# Designing a minibinder for a bacterial HEPN domain protein

Our target is a bacterial protein containing a HEPN domain. The site is mostly helical and mixes aromatic, aliphatic, polar and charged side chains.

The target sequence: MKHNDKNKAALIQYRIEQANNTIETVLLLIENDKYNAAVNRIYYGMFYILLAIAVKTGFETSKHQQLIGWFNKTFIKEDILPKRFGKTISQVFKSRQISDYEAFVEFEKKEVLQLFEDMKDFIKTLEEYLKNN

The starting binder, 88 residues long: MSSLIERLLADVREIAKNMSPSQKFFALDLMELVQDGDISADVAMDLADQYDKGGGKGVYQVVQRFLMALEAGEPDAFEKFMEALLEQ

Backbone model:
């Protein structure tokens, strides 16, 4: 049985679906004024689609920073994907990381709505990349 | 005799049979948020109810049982529930 080929394709599809479903979670969190939780799920939705890209290309890591660094080096620095995405994922990762180690960070609705639009753009664009490559 | 966690996971496997992939992912999101303290148990149940539109659907039932596992101090509750949800 060729488990690796089936598992790889299934894992890619699972991560794509996971990322897209996270958009719905973020919307519900925003509607309920749970802005910090929404930022958390914005990050993870973007992270999940990055994992799909990583699986497709054979890049493996368990470390968030290594995945983001690899993404920036491989796709952003080489102009394969828009540079704004490197900024967005780095900013959201730092925001999540800071809330784990410092005083509680509060996000305003306007900020969260902009990050949400950035998240949707990020996921859509990376999903199209996966489809065409 | 089954332990509490074994009974909760058996329930989740049955509930999962009638859950869509979207329902499963949403339940996982809520469970992760509540275990990490990003939302309270009450907020998680309210969001589950809103998602199910009050229809007594699987998200509410799964999250409710997850909260019982957390209250009982069950180790690795999230991973066990994730495995039970995704077996299908």
């Amino acid at each position: 049985m060729k488990h690796n080929d089936k598992n790889k394709a299934a894992l890619i599809q699972y991560r794509i679906e996971q990322a897209n479903n996270t958009i719905e979670t973020v919307l519900l969190l925003i509607e309920n004024d749970k802005y910090n939780a929404a930022v958390n799920r914005i990050y993870y939705g973007m992270f999940y689609i990055l994992l799909a890209i990583a699986v497709k290309t054979g890049f493996e890591t368990s470390k968030h920073q290594q995945l983001i660094g690899w993404f920036n080096k491989t796709f952003i620095k080489e102009d394969i994907l828009p540079k704004r995405f490197g900024k967005t994922i780095s900013q959201v990762f730092k925001s999540r990381q800071i809330s784990d180690y410092e005083a509680f960070v509060e996000f305003e609705k306007k900020e969260v709505l902009q990050l949400f639009e950035d998240m949707k753009d990020f996921i859509k664009t990376l999903e199209e990349y996966l489809k065409n490559n | 005799m089954s332990s509490l966690i074994e009974r909760l996971l058996a329930d989740v496997r049955e509930i999962a049979k009638n859950m869509s992939p979207s329902q499963k992912f949403f339940a996982l999101d809520l469970m992760e948020l509540v275990q990490d303290g990003d939302i309270s148990a009450d907020v998680a149940m309210d969001l589950a109810d809103q998602y199910d539109k009050g229809g007594g659907k699987g998200v509410y039932q799964v999250v409710q049982r997850f909260l019982m596992a957390l209250e009982a101090g069950e180790p690795d509750a999230f991973e066990k529930f994730m495995e039970a949800l995704l077996e299908q």

Nothing here is measured in an assay; every structure and every effect on binding is a model's prediction.

At the start, the binder's second helix lays Phe25, Phe26, Asp29, Glu32 and Leu33 across the site. Its third helix meets the target's Leu28, Asn32 and Lys34, and its fifth reaches the target's Tyr14. A script chooses the edits, always in the binder, and each variant is built from and compared with the best design so far, which we call the reference.

## 1. Positions 82 and 86

We begin with Met82 to Glu and Leu86 to Phe, a pair predicted to improve binding greatly. Both sit in the fifth helix. Met82 has no lasting contact with the target, whereas Glu82 hydrogen-bonds to the target's Tyr14. Phe86 rests against that tyrosine, as the leucine did.

A carboxylate suits a tyrosine hydroxyl, and an aromatic ring suits its flat face, so either edit could contribute. This variant becomes the reference.

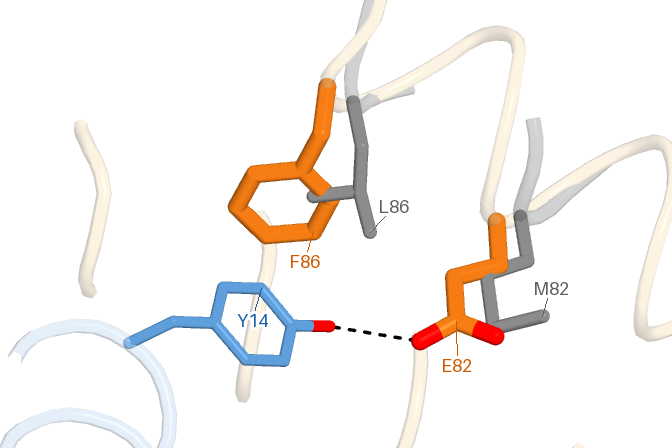
Met82 to Glu and Leu86 to Phe beside the target's Tyr14, with old side chains gray, new ones orange and target residues blue. The close-ups each come from a single predicted structure, whose polar contacts are dashed; only those that persist from model to model count as bonds in the text.

## 2. Positions 25 and 51

Phe25 to Glu with Tyr51 to Phe is predicted to impair binding severely. In the reference, Phe25 lies against the target's Tyr14, Glu17, Gln18 and Asn21, while Tyr51, in the third helix, only grazes the target's Glu24. The model cannot place this variant reliably. Plausibly, glutamate gives up the ring's broad surface and brings negative charge near Glu17. We keep the reference.

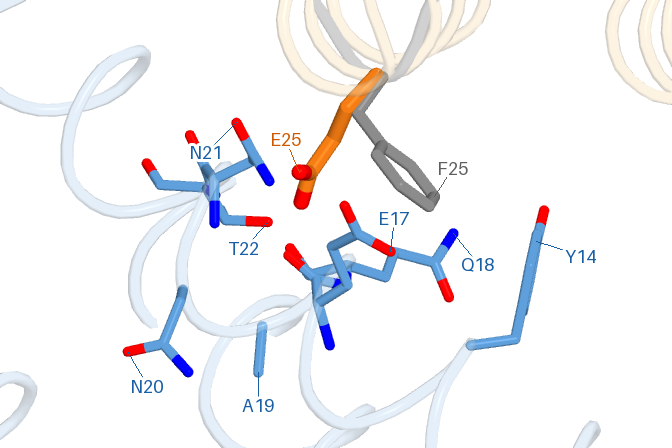
Phe25 to Glu, laid onto the reference pose, near the target's Tyr14, Glu17, Gln18 and Asn21.

## 3. Positions 47 and 82

Next come Leu47 to Val and Glu82 to Tyr, and predicted binding falls sharply. Leu47, in the third helix, normally leans on the target's Leu28 and Asn32. Valine may be too short to reach them, and tyrosine may not reproduce Glu82's bond to the target's Tyr14. With no dependable pose, both explanations remain guesses.

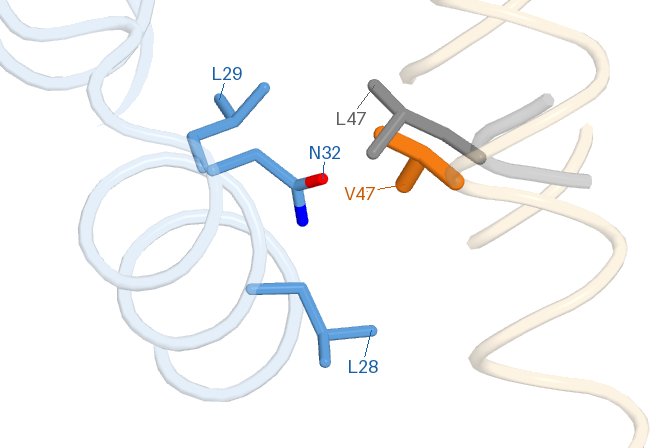
Leu47 to Val, with the target's Leu28, Leu29 and Asn32.

## 4. Positions 22 and 86

Ser22 to Leu and Phe86 to Ile are together predicted to impair binding greatly. The reference's Ser22, in the second helix, hydrogen-bonds to the target's Asn21, which a leucine side chain cannot do. Isoleucine also removes the ring beside the target's Tyr14. Either loss could matter, but the variant's placement is uncertain.

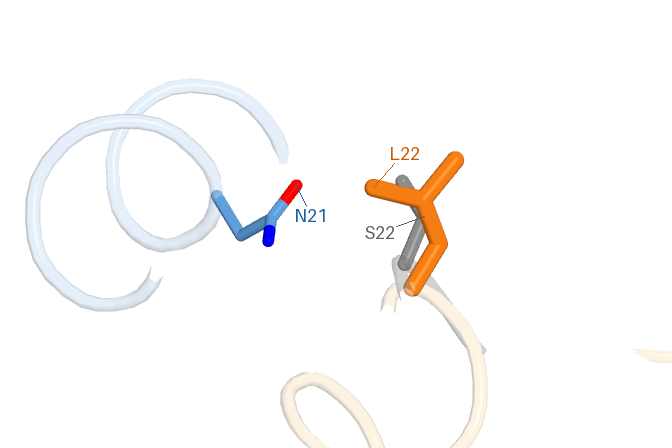
Ser22 to Leu, next to the target's Asn21.

## 5. Positions 22 and 29

With Ser22 to Thr and Asp29 to Tyr, the model predicts much weaker binding and settles on no trustworthy arrangement. Asp29 ordinarily hydrogen-bonds to the target's Thr25 and forms a salt bridge with its Arg41. Threonine preserves a hydroxyl at 22, so suspicion falls more on the bulky, uncharged tyrosine, though the pair cannot be separated.

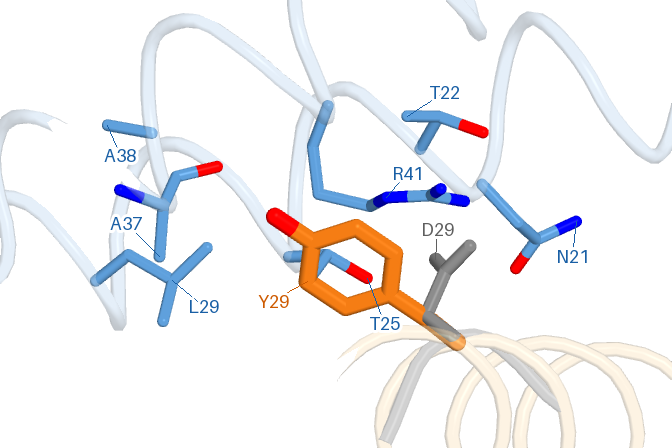
Asp29 to Tyr, laid onto the reference pose, among target residues including Thr25 and Arg41.

## 6. Positions 25 and 51

Phe25 to His with Tyr51 to Phe is predicted to impair binding. Histidine keeps the phenylalanine's neighbors and adds a hydrogen bond to the target's Glu17, while Phe51 settles against the target's Leu28. These contacts do not explain the loss, and the reference stands.

Variant 2 also carries Phe51, so we can compare directly: histidine fares better than glutamate at 25, perhaps because it is still a flat ring.

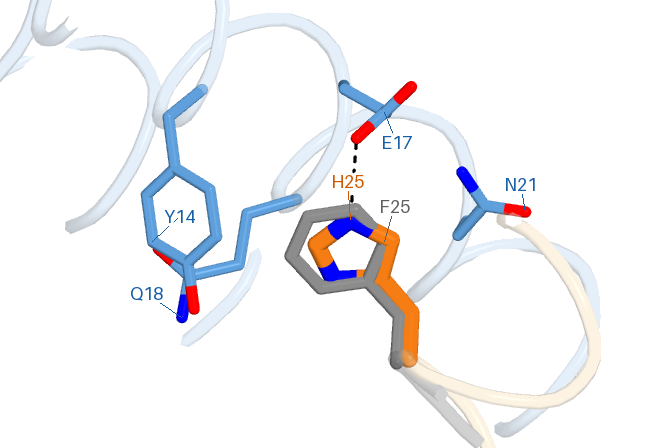
Phe25 to His, with the target's Tyr14, Glu17, Gln18 and Asn21.

## 7. Positions 29 and 82

Now take Asp29 to Ile and Glu82 to Asn, which are predicted to impair binding heavily. Isoleucine can neither pair with the target's Arg41 nor hydrogen-bond to its Thr25. Asparagine, shorter than glutamate and neutral, may miss the target's Tyr14. The modelled complex is too uncertain to show which matters more.

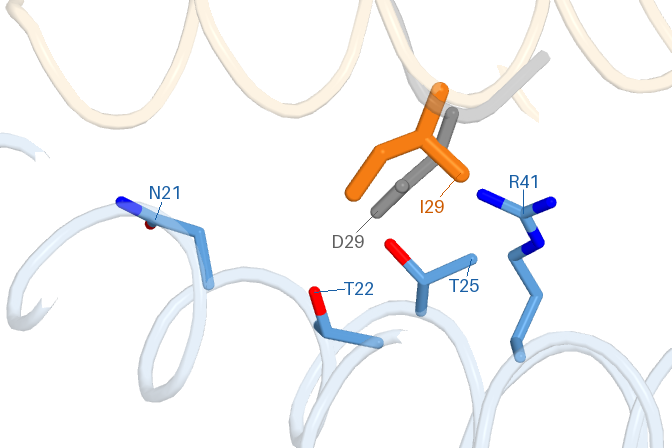
Asp29 to Ile, near the target's Asn21, Thr22, Thr25 and Arg41.

## 8. Positions 25 and 26

For Phe25 to Tyr and Phe26 to Trp, the prediction is a large loss of binding. Phe26 sits against the target's Thr25 and Leu28 in the reference. Both edits keep an aromatic ring but add bulk and a polar group, which may crowd this stretch of the second helix. No reliable pose emerges to check that idea.

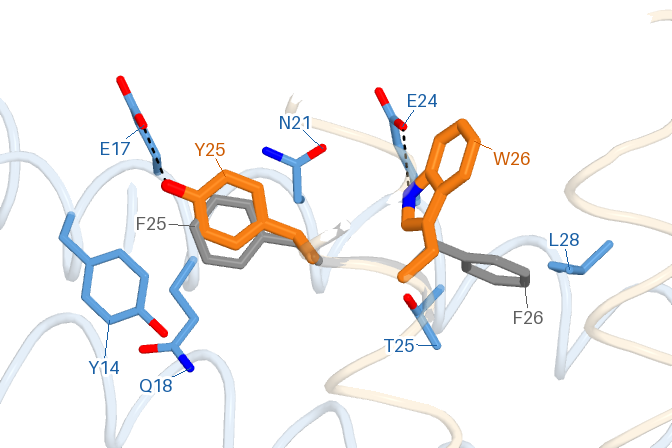
Phe25 to Tyr and Phe26 to Trp, with target residues including Tyr14, Asn21, Thr25 and Leu28.

## 9. Positions 26 and 33

Phe26 to Lys plus Leu33 to Phe is predicted to impair binding badly. The reference's Leu33 nestles among the target's Leu29, Ala37, Asn40 and Arg41, where a rigid ring may not fit. Lysine could meanwhile put a charge beside the target's nonpolar Leu28. Both are inferences, since the model cannot position this binder with confidence.

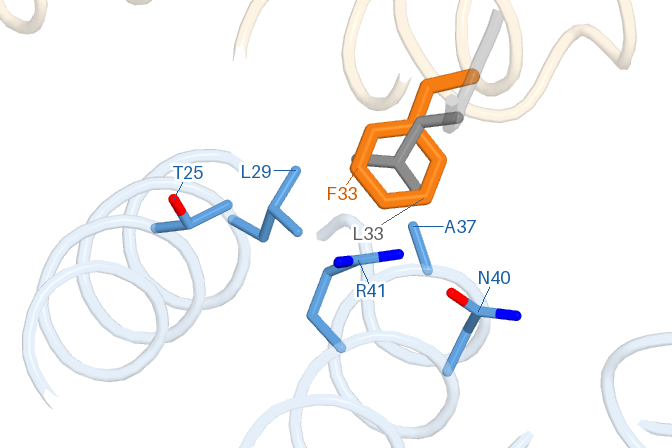
Leu33 to Phe, among the target's Thr25, Leu29, Ala37, Asn40 and Arg41.

## 10. Positions 25 and 86

Predicted binding drops steeply with Phe25 to Ser and Phe86 to Tyr. Of the phenylalanine's target partners, the small serine retains only Asn21. Tyr86 merely brushes the target's Tyr14, and the unedited Glu82 loses its hydrogen bond to it. The binder's hold around Tyr14 thus loosens on several sides, a likely reason for the result.

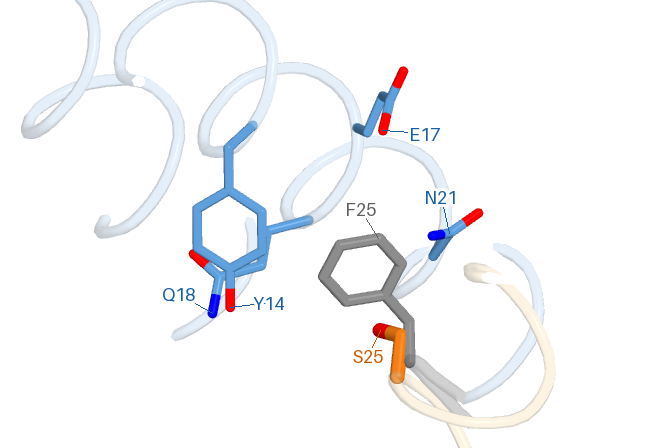
Phe25 to Ser, facing the target's Tyr14, Glu17, Gln18 and Asn21.

## 11. Positions 25 and 86

Phe25 to Asp and Phe86 to Leu are predicted to impair binding greatly, leaving the pose unresolved. Position 86 returns to its starting residue, and both rings that touch the target's Tyr14 are gone. Aspartate may also be repelled by the target's Glu17.

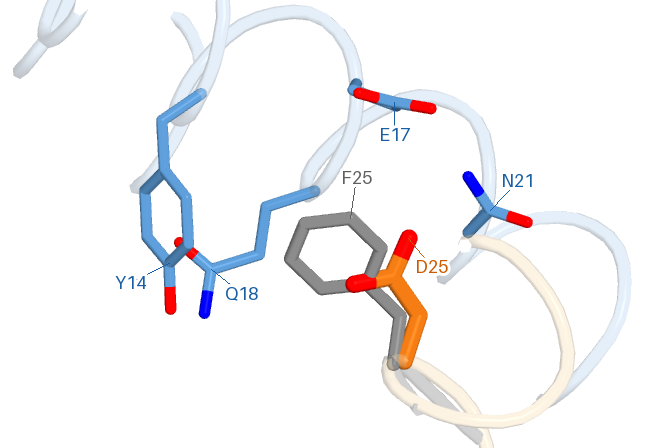
Phe25 to Asp, laid onto the reference pose, near the target's Tyr14, Glu17, Gln18 and Asn21.

## 12. Positions 25 and 47

Combining Phe25 to Met with Leu47 to Phe gives far weaker predicted binding. Both positions stay hydrophobic, so shape may be the issue. Methionine lacks a flat face for the patch around the target's Gln18, and phenylalanine may be too broad beside the target's Leu28 and Asn32. The variant's own contacts cannot be established.

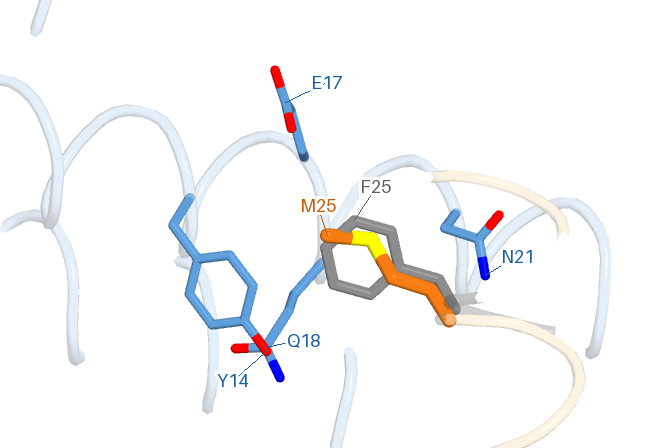
Phe25 to Met, with the target's Tyr14, Glu17, Gln18 and Asn21.

## 13. Positions 26 and 32

Phe26 to Val with Glu32 to Gln is predicted to improve binding. Glu32's salt bridge to the target's Arg41 gives way to hydrogen bonds from Gln32 to both Arg41 and the target's Tyr48. An amide can donate as well as accept, which may suit this spot.

Val26 only skims the target, while the binder's Gln50 gains contact with the target's Leu28, perhaps using room the ring vacates. We cannot credit either edit alone, and both pass into the new reference.

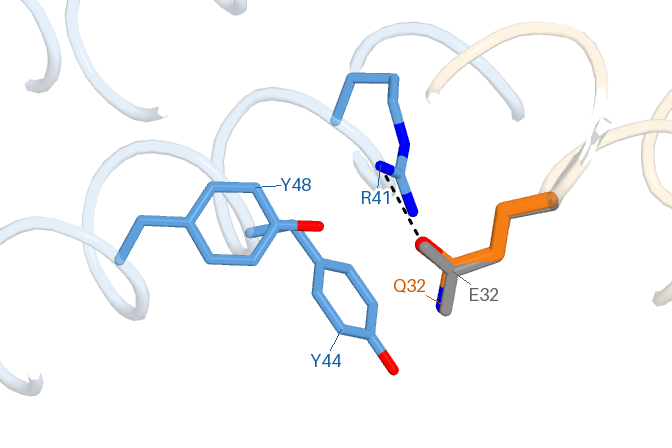
Glu32 to Gln, with the target's Arg41, Tyr44 and Tyr48.

## 14. Positions 38 and 55

Two loop edits, Asp38 to Glu and Gly55 to Lys, are predicted to improve binding. The longer Glu38 reaches the target's Asn40, although, like the aspartate, it stays near the negative charge of the target's Asp100. Position 55 makes no persistent target contact before or after. The added reach may help, but an indirect effect of lysine is also possible. This variant becomes the reference.

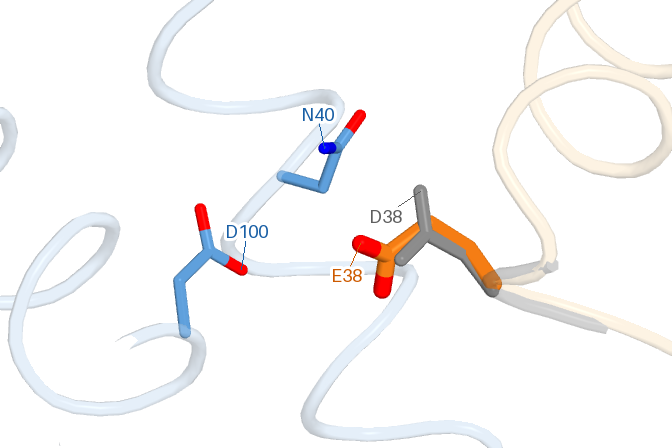
Asp38 to Glu, beside the target's Asn40 and Asp100.

## 15. Positions 25 and 38

Phe25 to Met and Glu38 to Leu are predicted to impair binding severely. Methionine still touches the target's Gln18 and Asn21 but loses Tyr14 and Glu17. Leu38 keeps contact with the target's Asn40 and removes the like charge near Asp100. Elsewhere, the binder's Gln32 loses its bond to the target's Tyr48. Any electrostatic relief seems outweighed by these losses.

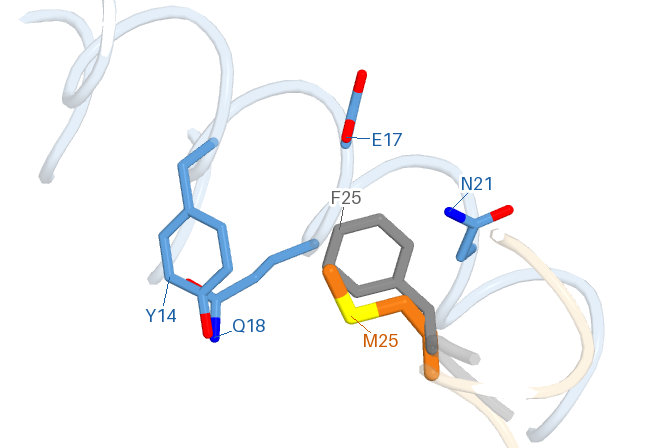
Phe25 to Met, near the target's Tyr14, Glu17, Gln18 and Asn21.

## 16. Positions 25 and 29

The model predicts a large impairment from Phe25 to Leu and Asp29 to Asn. Leucine covers the target's Glu17, Gln18 and Asn21 but no longer Tyr14. Asparagine hydrogen-bonds to the target's Thr25 and Arg41, yet lacks the charge for a salt bridge. Most contacts survive, which suggests that the ring, the charge or both are important.

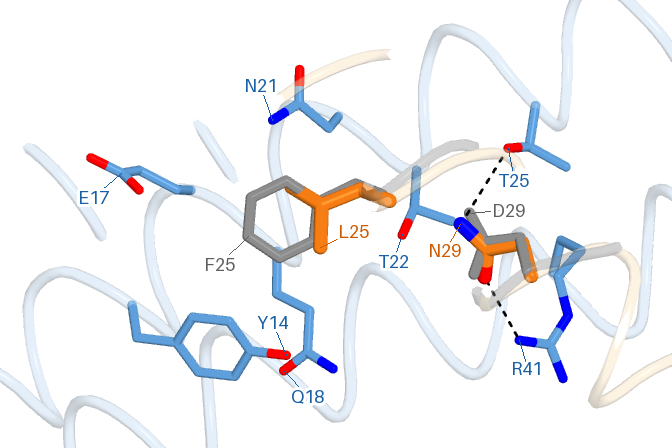
Phe25 to Leu and Asp29 to Asn, with target residues including Tyr14, Thr25 and Arg41.

## 17. Positions 25 and 33

Phe25 to Gly with Leu33 to Tyr is predicted to impair binding greatly, and no credible pose is found. Glycine strips away the side chain facing the target's Tyr14 and Gln18, and may destabilize the helix. Tyrosine could overfill the leucine's space by the target's Ala37.

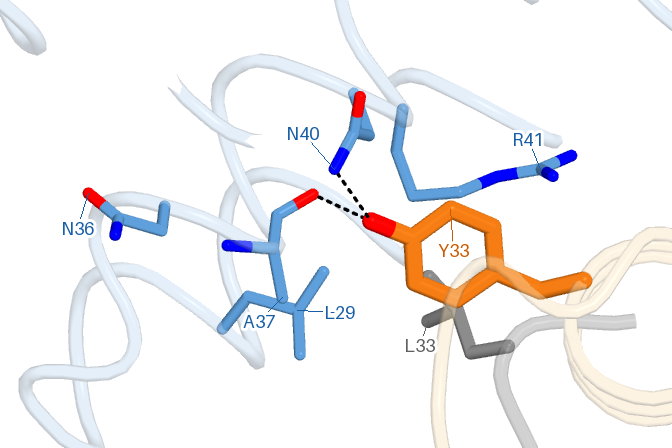
Leu33 to Tyr, among the target's Leu29, Asn36, Ala37, Asn40 and Arg41.

## 18. Positions 25 and 33

With Phe25 to Ser and Leu33 to Phe, predicted binding is much weaker and the binder's position is in doubt. Serine probably leaves the patch by the target's Tyr14 uncovered, as in variant 10, while phenylalanine may crowd the target's Leu29 and Ala37. The reference is unchanged.

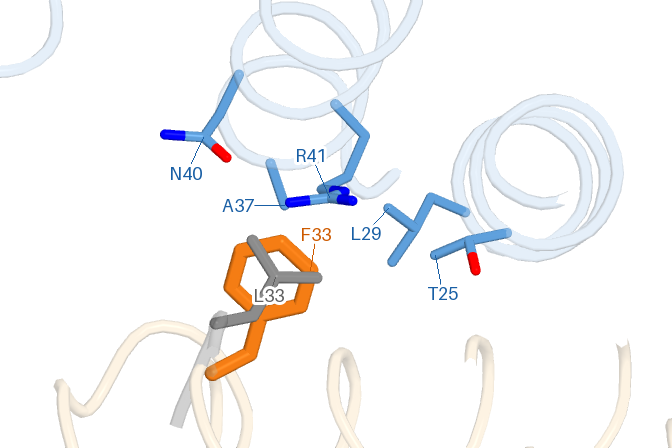
Leu33 to Phe, with the target's Thr25, Leu29, Ala37, Asn40 and Arg41.

## What this target wants from a binder

The best design overall is variant 14: MSSLIERLLADVREIAKNMSPSQKFVALDLMQLVQDGEISADVAMDLADQYDKGKGKGVYQVVQRFLMALEAGEPDAFEKFEEALFEQ

It carries Phe26 to Val, Glu32 to Gln, Asp38 to Glu, Gly55 to Lys, Met82 to Glu and Leu86 to Phe. Its interface is modelled confidently, and its predicted binding is far better than the starting design's.

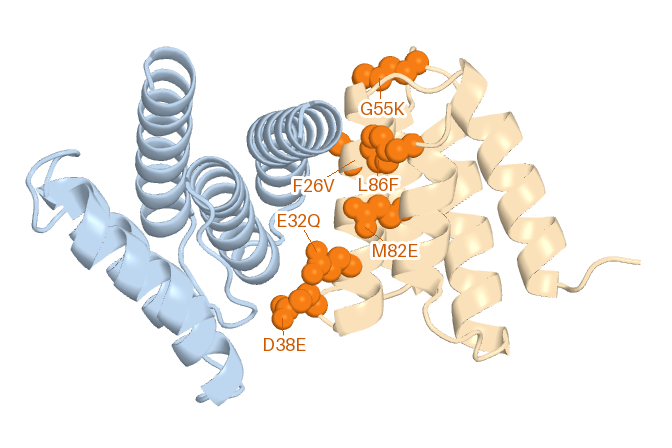
The whole final complex, with the target pale blue, the binder pale orange and side chains that differ from the start as orange spheres.

Because every variant pairs edits, the preferences at individual positions are inferences. Around the target's Tyr14, the predictions favor phenylalanine at binder positions 25 and 86, with glutamate at 82 as a hydrogen-bond partner. Every variant that replaces Phe25 fares worse, even with another aromatic ring.

At the target's Arg41, they favor a short acid, Asp29, alongside a neutral amide, Gln32, that also reaches the target's Tyr48. They favor leucine at binder positions 33 and 47, a small hydroxyl at 22 for the target's Asn21, and glutamate at 38 against its Asn40. Position 26 can be as small as valine, with the binder's Leu47, Gln50 and Tyr51 covering the target's Leu28.

The predictions argue against acids or tiny side chains at 25, losing the charge at 29, and bulky rings at 33 or 47. Above all, they favor keeping the target's Tyr14 well covered and its Arg41 paired with an opposite charge.